Mutating a minibinder against the phosphohistidine phosphatase SixA

The binder covers a patch of helices and loops on SixA, a phosphohistidine phosphatase from Methylophilaceae. On this surface, nonpolar side chains of tryptophan, proline, leucine and isoleucine lie among charged ones, most of them acidic. The binder is a 64-residue minibinder that lays its third helix across the patch. Every structure and outcome described here is a model's prediction, not an experimental result.

Target sequence: MVGVVKNLILWRHAEAVLIMPKQNDWERELTAKGVKQSQKMARWLKKHLPKDTLVLTSPALRAIQTSDAYTDLASIRDILKPEADIKDILTYVAESKAESVMLVGHQPWMGQVATYLLGLKGEPLSIKKGAIWWLRLSHDTSGLYKIYTVQTPKLLD

Starting binder sequence: QGATPETLAAFLAELAAAGPGATAEDVRRLLARYPSRSESEQRGLILMAAWKERVRAEREARRR

The two are predicted to dock like this:
Amino acid sequence: MVGVVKNLILWRHAEAVLIMPKQNDWERELTAKGVKQSQKMARWLKKHLPKDTLVLTSPALRAIQTSDAYTDLASIRDILKPEADIKDILTYVAESKAESVMLVGHQPWMGQVATYLLGLKGEPLSIKKGAIWWLRLSHDTSGLYKIYTVQTPKLLD
Amino acid sequence: QGATPETLAAFLAELAAAGPGATAEDVRRLLARYPSRSESEQRGLILMAAWKERVRAEREARRR
Repeated sequence: MVGVVKNLILWRHAEAVLIMPKQNDWERELTAKGVKQSQKMARWLKKHLPKDTLVLTSPALRAIQTSDAYTDLASIRDILKPEADIKDILTYVAESKAESVMLVGHQPWMGQVATYLLGLKGEPLSIKKGAIWWLRLSHDTSGLYKIYTVQTPKLLD
Repeated sequence: QGATPETLAAFLAELAAAGPGATAEDVRRLLARYPSRSESEQRGLILMAAWKERVRAEREARRR
């Protein structure tokens, strides 16, 4: 039951280079712009995120580089890979004992998680590169979340 | 599959003890002693270490 985690923060990796011939997707790195996006977002996160937040990142290098702007203590988890299934993600988060969890990763699963937890129907939400969506558990007993804030690199210019 | 809370804690402690100067080779040696849950997680750790090696080398080159 995901409902034990009070704060769930979704951070989509920043701008990454396009895949090159014979390059594996997991090797794609942030662009110079992506690095700056990550650093800008990290400054905001360091100021506002609960200090005991459990930080989990996709094993793709672009996500690792994004999370590294915030902390070098992020845990790399296969379940956050680009092709992840949200049932696996939701189960993993529900089994954690953390009050606050940040997931660094990818579309489309990130928008799917947000859509599900907000109790929305229809197409999954669009989360922009480098953006964070901070969800908080509702005070009622529904198990649903509400949006606390959304931040993007552009909004923080 | 040998990842338990105890072995994960030991791995993280050894990685922290290696410090920010840990190389991709150091990480490979640690991973051989502490099997992870998946190939992708092992690969991610190696890629991160290699990337940090490159960043450190670039910073040192600019100091000259």

In the starting complex, binder S40 and E41 form hydrogen bonds with target D78, while binder L45 rests against target I76. Binder R43 and L47 meet target W26, and binder M48 and W51 cover target I64, Q65 and D68. Farther along, binder K52 and R54 form salt bridges with target D68 and E29, respectively. Each design is made from the best binder so far, called the parent sequence, and is compared with it. Mutations always refer to the binder.

Design 1 combines A3P and R37F, and is predicted to bind far better than the starting sequence. Neither original loop residue has a lasting contact with the target. The new proline lies against target R77, and binder E41 gains a salt bridge to that arginine, while the phenylalanine finds no steady partner. Proline may help by stiffening its loop, but the effects of the two mutations cannot be separated. Both pass into the new parent sequence.

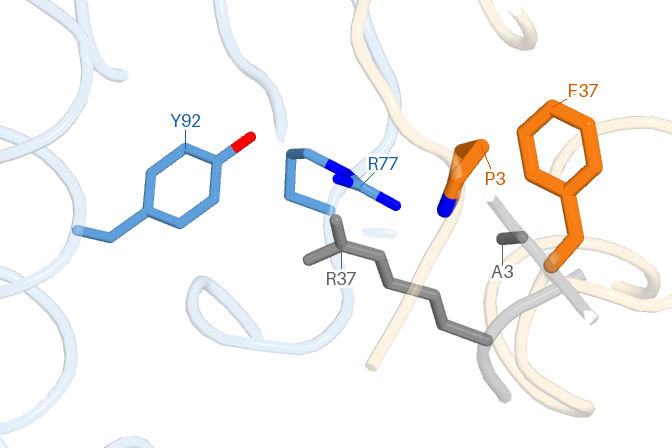
A3P and R37F with target R77 and Y92, showing old side chains in gray, new ones in orange and target residues in blue. Only one of the repeated predictions is pictured each time, with dashes for its possible hydrogen bonds; a bond that most other predictions lack is treated as absent in the text.

After S40Y and R43Y, design 2 is expected to bind much more loosely. In the parent sequence, S40 touches target P59 and hydrogen-bonds to target D78, while R43 leans on target W26. With both tyrosines present, the binder cannot be placed reliably. Crowding at the serine's position is one possible cause.

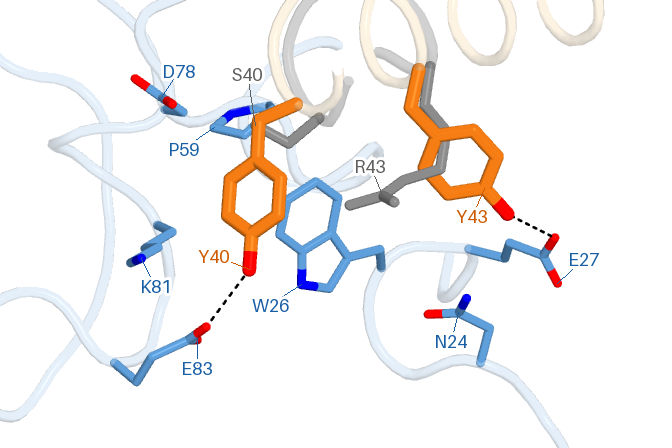
S40Y and R43Y, with target residues including W26, P59 and D78.

With E41K and L47E, design 3 ends up binding far worse in the prediction, and no dependable arrangement of the complex emerges. Lysine reverses the charge that pairs with target R77, and glutamate puts a charge where leucine meets the nonpolar target L61. Either change could be costly.

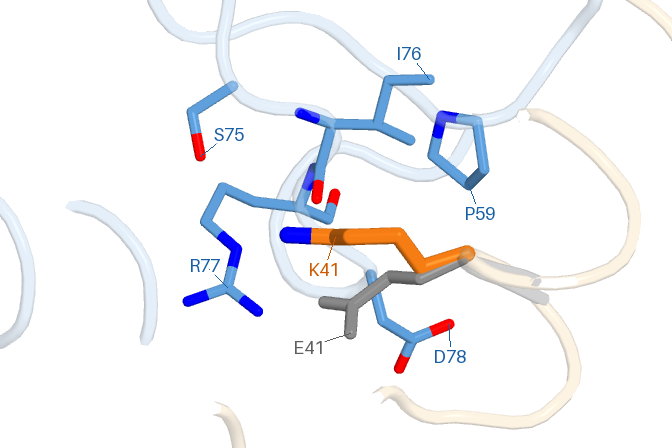
E41K overlaid on the parent sequence's pose, with target residues including I76, R77 and D78.

Predicted affinity for design 4, the P3D and R43M variant, goes down. The aspartate makes a salt bridge and a backbone hydrogen bond with target R77, but the methionine gives up arginine's contact with target W26. The binder also shifts, gaining contacts with target Q65, D72 and L73 while its E41 loses hold of target D78. An attractive new charge pair does not guarantee a better interface overall.

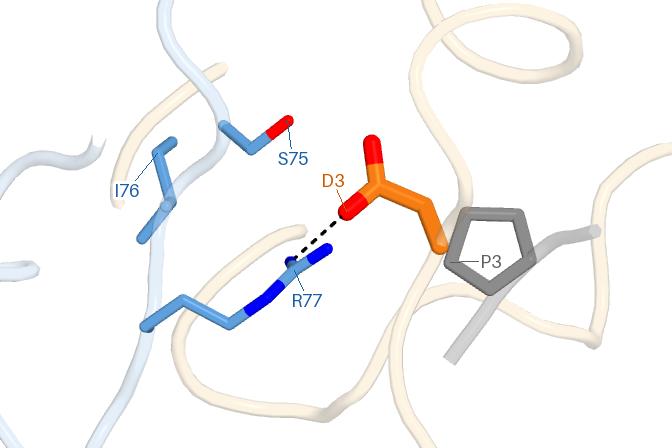
P3D with target S75, I76 and R77, with the parent binder overlaid on the new pose.

In design 5, S40Y alone makes the modelled binding far worse. The ring reaches target W26, P59 and D78, but serine's hydrogen bond to D78 disappears, and binder P3 parts from target R77. This site appears to value a small, well-placed hydroxyl group above broader packing.

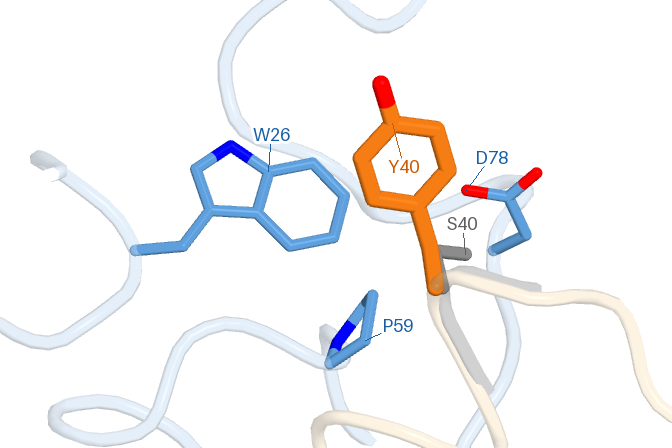
S40Y with target W26, P59 and D78.

Design 6 carries Q1M and R43T, and the computed effect is unfavorable for binding. Binder position 1 has no stable contact before or after, whereas the short threonine loses the contact with target W26. Binder W51 also leaves target D68, though new packing appears elsewhere. Loss of the arginine is the likelier cause, but it is not tested alone.

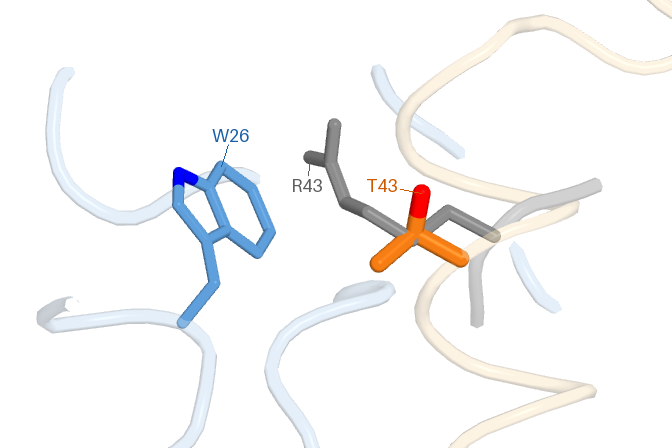
R43T with target W26.

Relative to the parent sequence, design 7, with K52H, is predicted to bind far worse. A hydrogen bond to target D68 replaces the salt bridge. Histidine is shorter than lysine and mostly uncharged at neutral pH, which suggests that this aspartate needs a positive partner with sufficient reach.

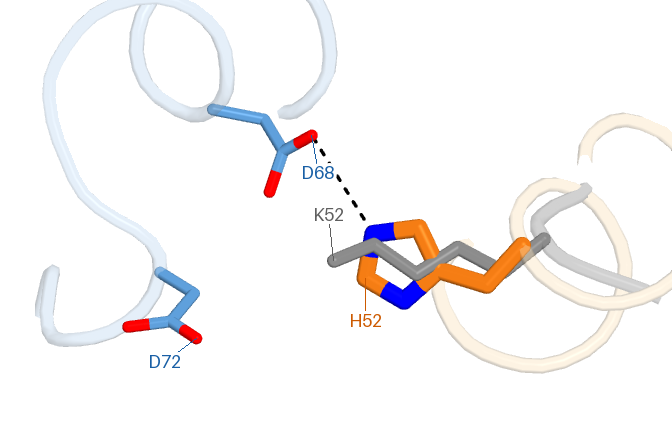
K52H with target D68 and D72.

After P3W and S38R, design 8 is expected to bind more loosely. Tryptophan takes over proline's contact with target R77, and arginine forms a salt bridge with target D78, which serine only grazes. However, binder E41 loses its salt bridge to target R77. The new charge pair may be worth less than the one that disappears.

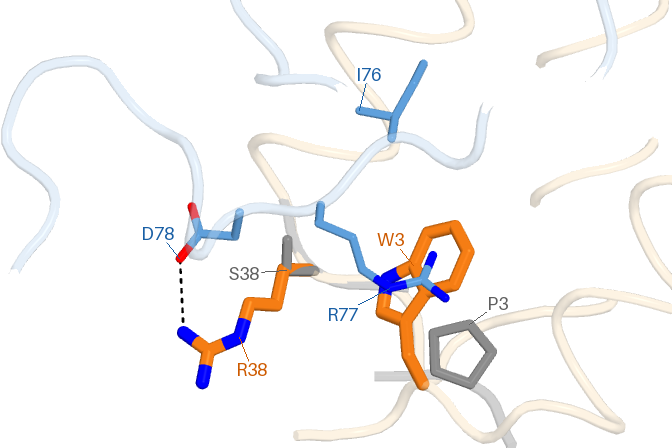
P3W and S38R with target I76, R77 and D78.

With G44A, design 9 ends up with much weaker predicted binding. Glycine skims target P59, I64 and I76, and alanine's contacts remain just as light. Around it, binder S40, E41 and R43 lose their packing against target P59, R77 and W26, respectively, although binder L12 and M48 gain contacts. The added methyl group probably keeps this part of the helix from settling closely onto the target.

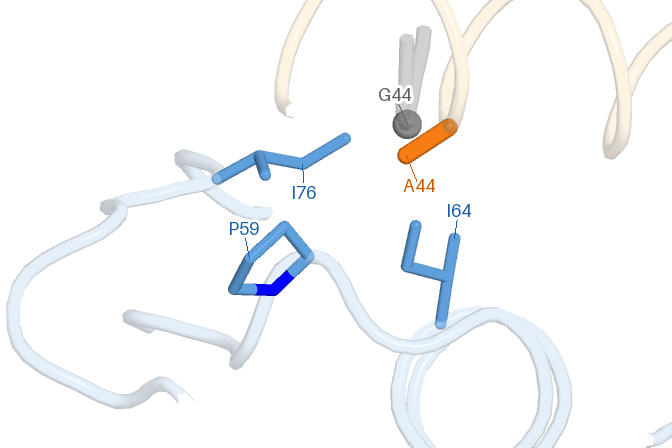
G44A with target P59, I64 and I76.

Predicted affinity for design 10, the R43S and L45G variant, falls sharply, and the binder's placement becomes uncertain. The mutations remove the side chains that rest on target W26 and I76. Glycine may also destabilize the binding helix by making its backbone more flexible.

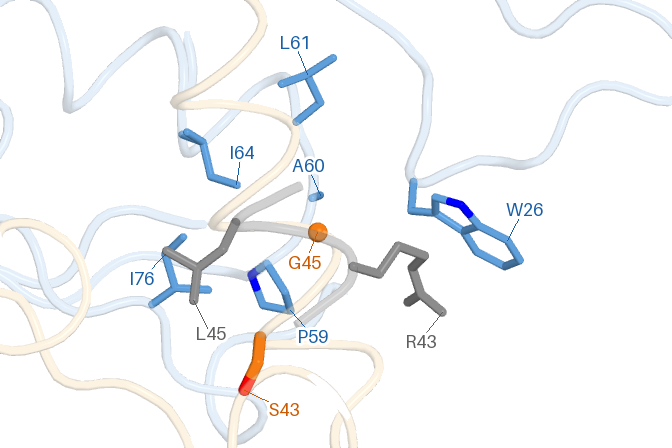
R43S and L45G overlaid on the parent sequence's pose, with target residues including W26, I64 and I76.

In design 11, E41D makes the computed binding far worse and leaves no well-defined complex. The original glutamate lies along target I76, R77 and D78, pairing with the arginine and hydrogen-bonding to the backbone of D78. Aspartate keeps the charge but is one methylene group shorter, so reach appears to be essential here. A chemically conservative mutation can still be geometrically severe.

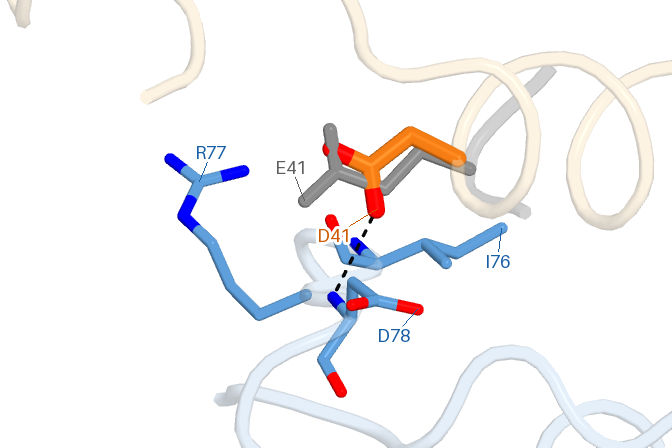
E41D with target I76, R77 and D78.

Design 12 pairs P3W with E41K, and the predicted effect is strongly unfavorable. Tryptophan only brushes target I76 and R77. Lysine still touches target I76, but loses glutamate's salt bridge and hydrogen bond and brings a positive charge close to target R77. These changes plausibly outweigh gains elsewhere, including a hydrogen bond from binder S38 to target D78.

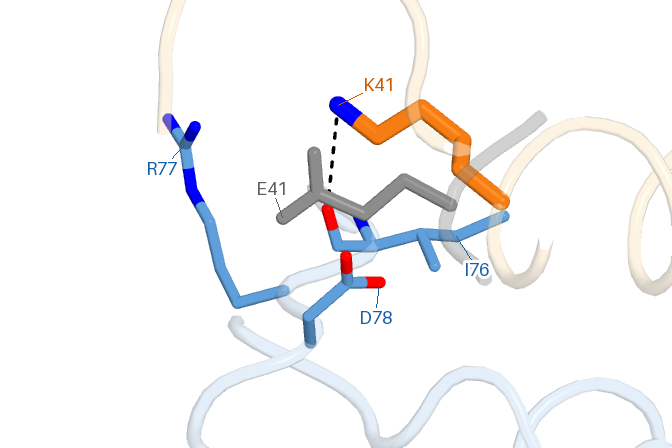
E41K with target I76, R77 and D78.

Relative to the parent sequence, design 13, with R54Y, is predicted to bind far worse. Neutral tyrosine cannot reproduce arginine's salt bridge to target E29, and the binder has no trustworthy position on the target. That charge pair may anchor the far end of the binding surface.

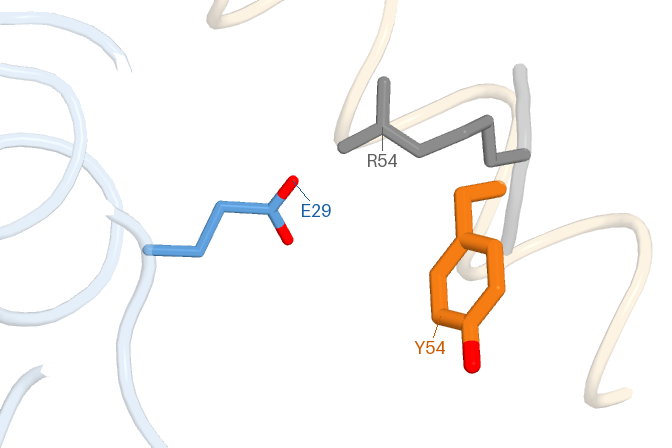
R54Y with target E29.

After R43M and G44E, design 14 is expected to bind much more loosely, and its contacts are too uncertain to describe. It replaces the arginine beside target W26 and puts a charged side chain where glycine faces the nonpolar target P59, I64 and I76. Since even alanine fares badly at that position, glutamate is unlikely to fit.

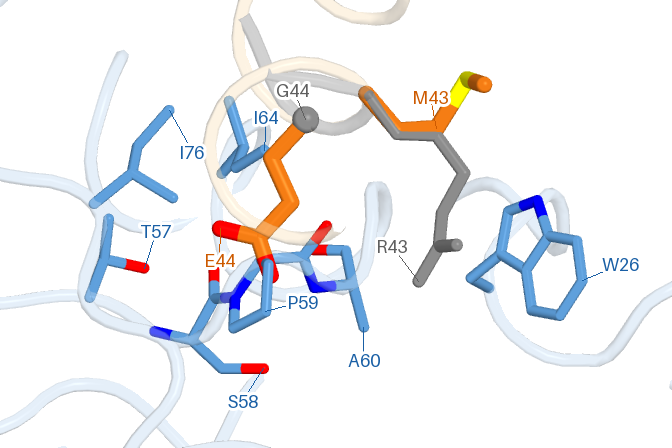
R43M and G44E overlaid on the parent sequence's pose, with target residues including W26, P59, I64 and I76.

With E41Y and W51Y, design 15 ends up binding far worse in the model. Binder Y41 lies against target I76 and D78 but makes neither of glutamate's polar interactions. Binder Y51 keeps tryptophan's contacts with target Q65 and D68 and adds target L61. Position 41 is therefore the stronger suspect, though a cost from the smaller ring at position 51 cannot be excluded.

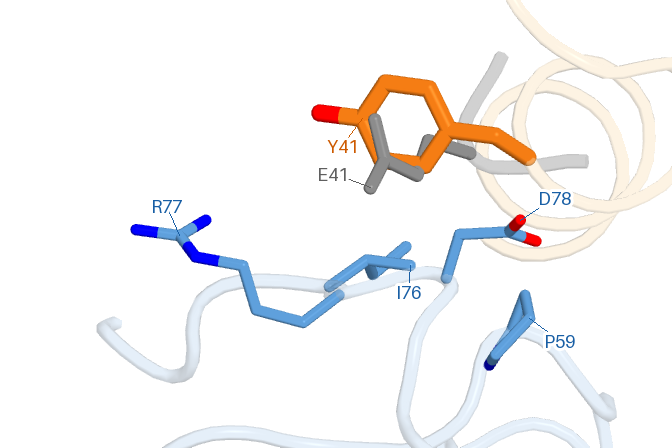
E41Y with target P59, I76, R77 and D78.

Predicted affinity for design 16, the L8I and S38H variant, goes up. In the binder's first helix, leucine scarcely reaches target S75, whereas isoleucine settles against target R77. In the loop before the third helix, histidine turns serine's glancing contact with target D78 into packing and a hydrogen bond. Binder L47 loses contact with target L61, but binder E41 keeps its salt bridge, unlike in design 8. Either mutation may supply the gain, and both enter the parent sequence.

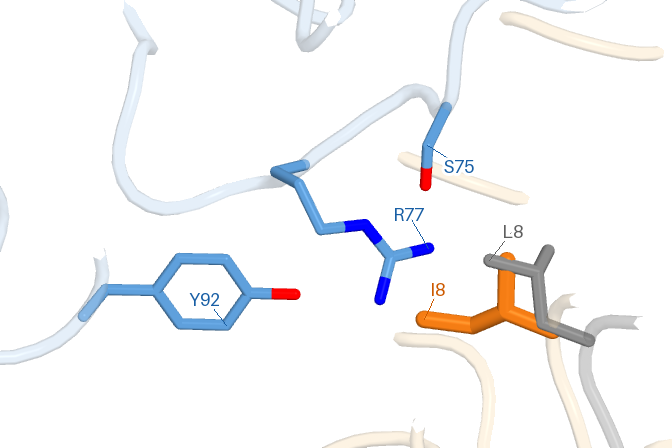
L8I with target S75, R77 and Y92.

In design 17, R43L and L45F make the modelled binding far worse. The original side chains meet target W26 and I76, and nonpolar replacements might seem suitable for both partners. The variant gives no reliable complex, however, so contacts cannot explain the loss.

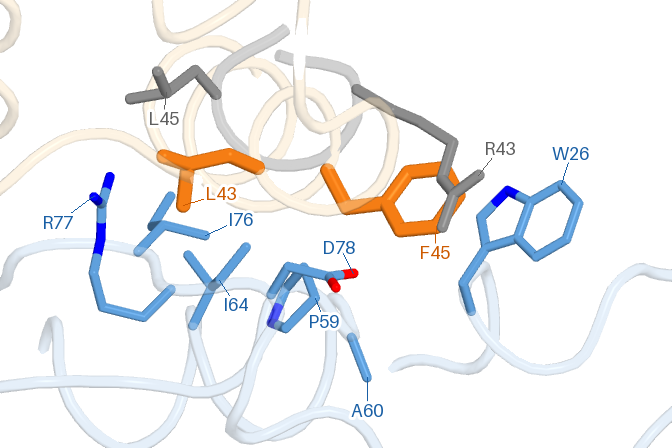
R43L and L45F overlaid on the parent sequence's pose, with target residues including W26, P59 and I76.

Design 18 carries L45Y alone, and the computed effect is favorable for binding. Tyrosine preserves the packing against target I76 and adds hydrogen bonds to the backbone of target A74 and I76. Binder L15 and A16 now meet target L73, and binder K52 gains a salt bridge to target D72, although binder P3 leaves target R77. A ring tipped with a hydroxyl group seems well suited to a loop that offers both a nonpolar side chain and accessible backbone. Because a ring fits here, the loss in design 17 more likely reflects R43L or the missing hydroxyl than size alone. L45Y joins the parent sequence.

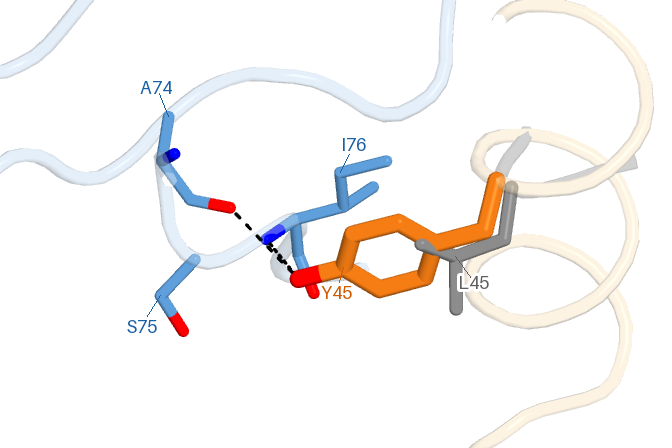
L45Y with target A74, S75 and I76.

Relative to the parent sequence, design 19, with H38S and Y45L, is predicted to bind worse. Serine retains only a faint contact with target D78. Leucine still meets target I76 but cannot make tyrosine's hydrogen bonds, and binder L15 and A16 separate from target L73. The renewed contact between binder P3 and target R77 apparently does not compensate.

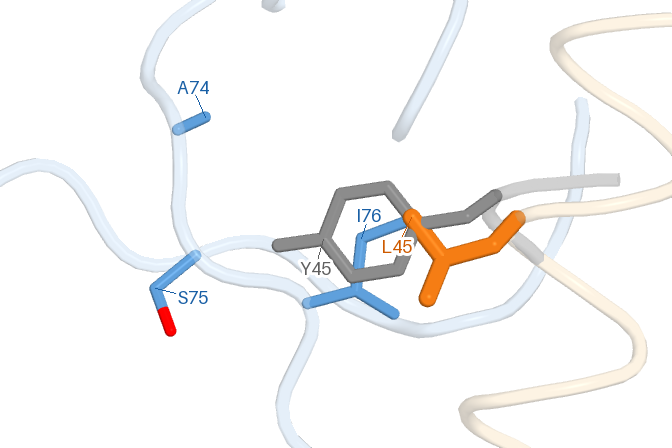
Y45L with target A74, S75 and I76.

The best binder of the series is design 18, which carries A3P, L8I, R37F, S38H and L45Y. Its interface is modelled with confidence, and it is predicted to bind far better than the starting sequence.

Final binder sequence: QGPTPETIAAFLAELAAAGPGATAEDVRRLLARYPSFHESEQRGYILMAAWKERVRAEREARRR

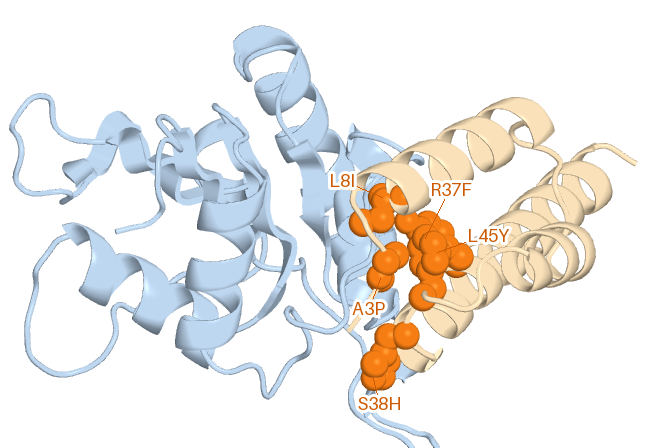
The whole final complex, with the target in pale blue, the binder in pale orange and side chains that differ from the start as orange spheres.

The predictions favor a binder whose third helix fits closely against the target loop from A74 to D78. On the binder, this means a small hydrogen-bonding serine at position 40, glutamate's charge and length at 41, glycine at 44 and tyrosine at 45. Long, positive side chains at binder positions 52 and 54 complement target D68, D72 and E29. Arginine at binder position 43, beside target W26, also appears worth keeping, although it is only ever replaced alongside another mutation. Binder L47, M48 and W51 supply nonpolar packing whose separate contributions remain untested. Around this core, the predictions favor binder P3 with F37, and I8 with H38, each supported as a pair.

The predictions argue against adding bulk at binder positions 40 and 44, shortening or reversing the charge of the glutamate at 41, and removing the positive charge at 52 or 54. New contacts tend to improve predicted binding when they leave the central hydrogen bonds and salt bridges in place.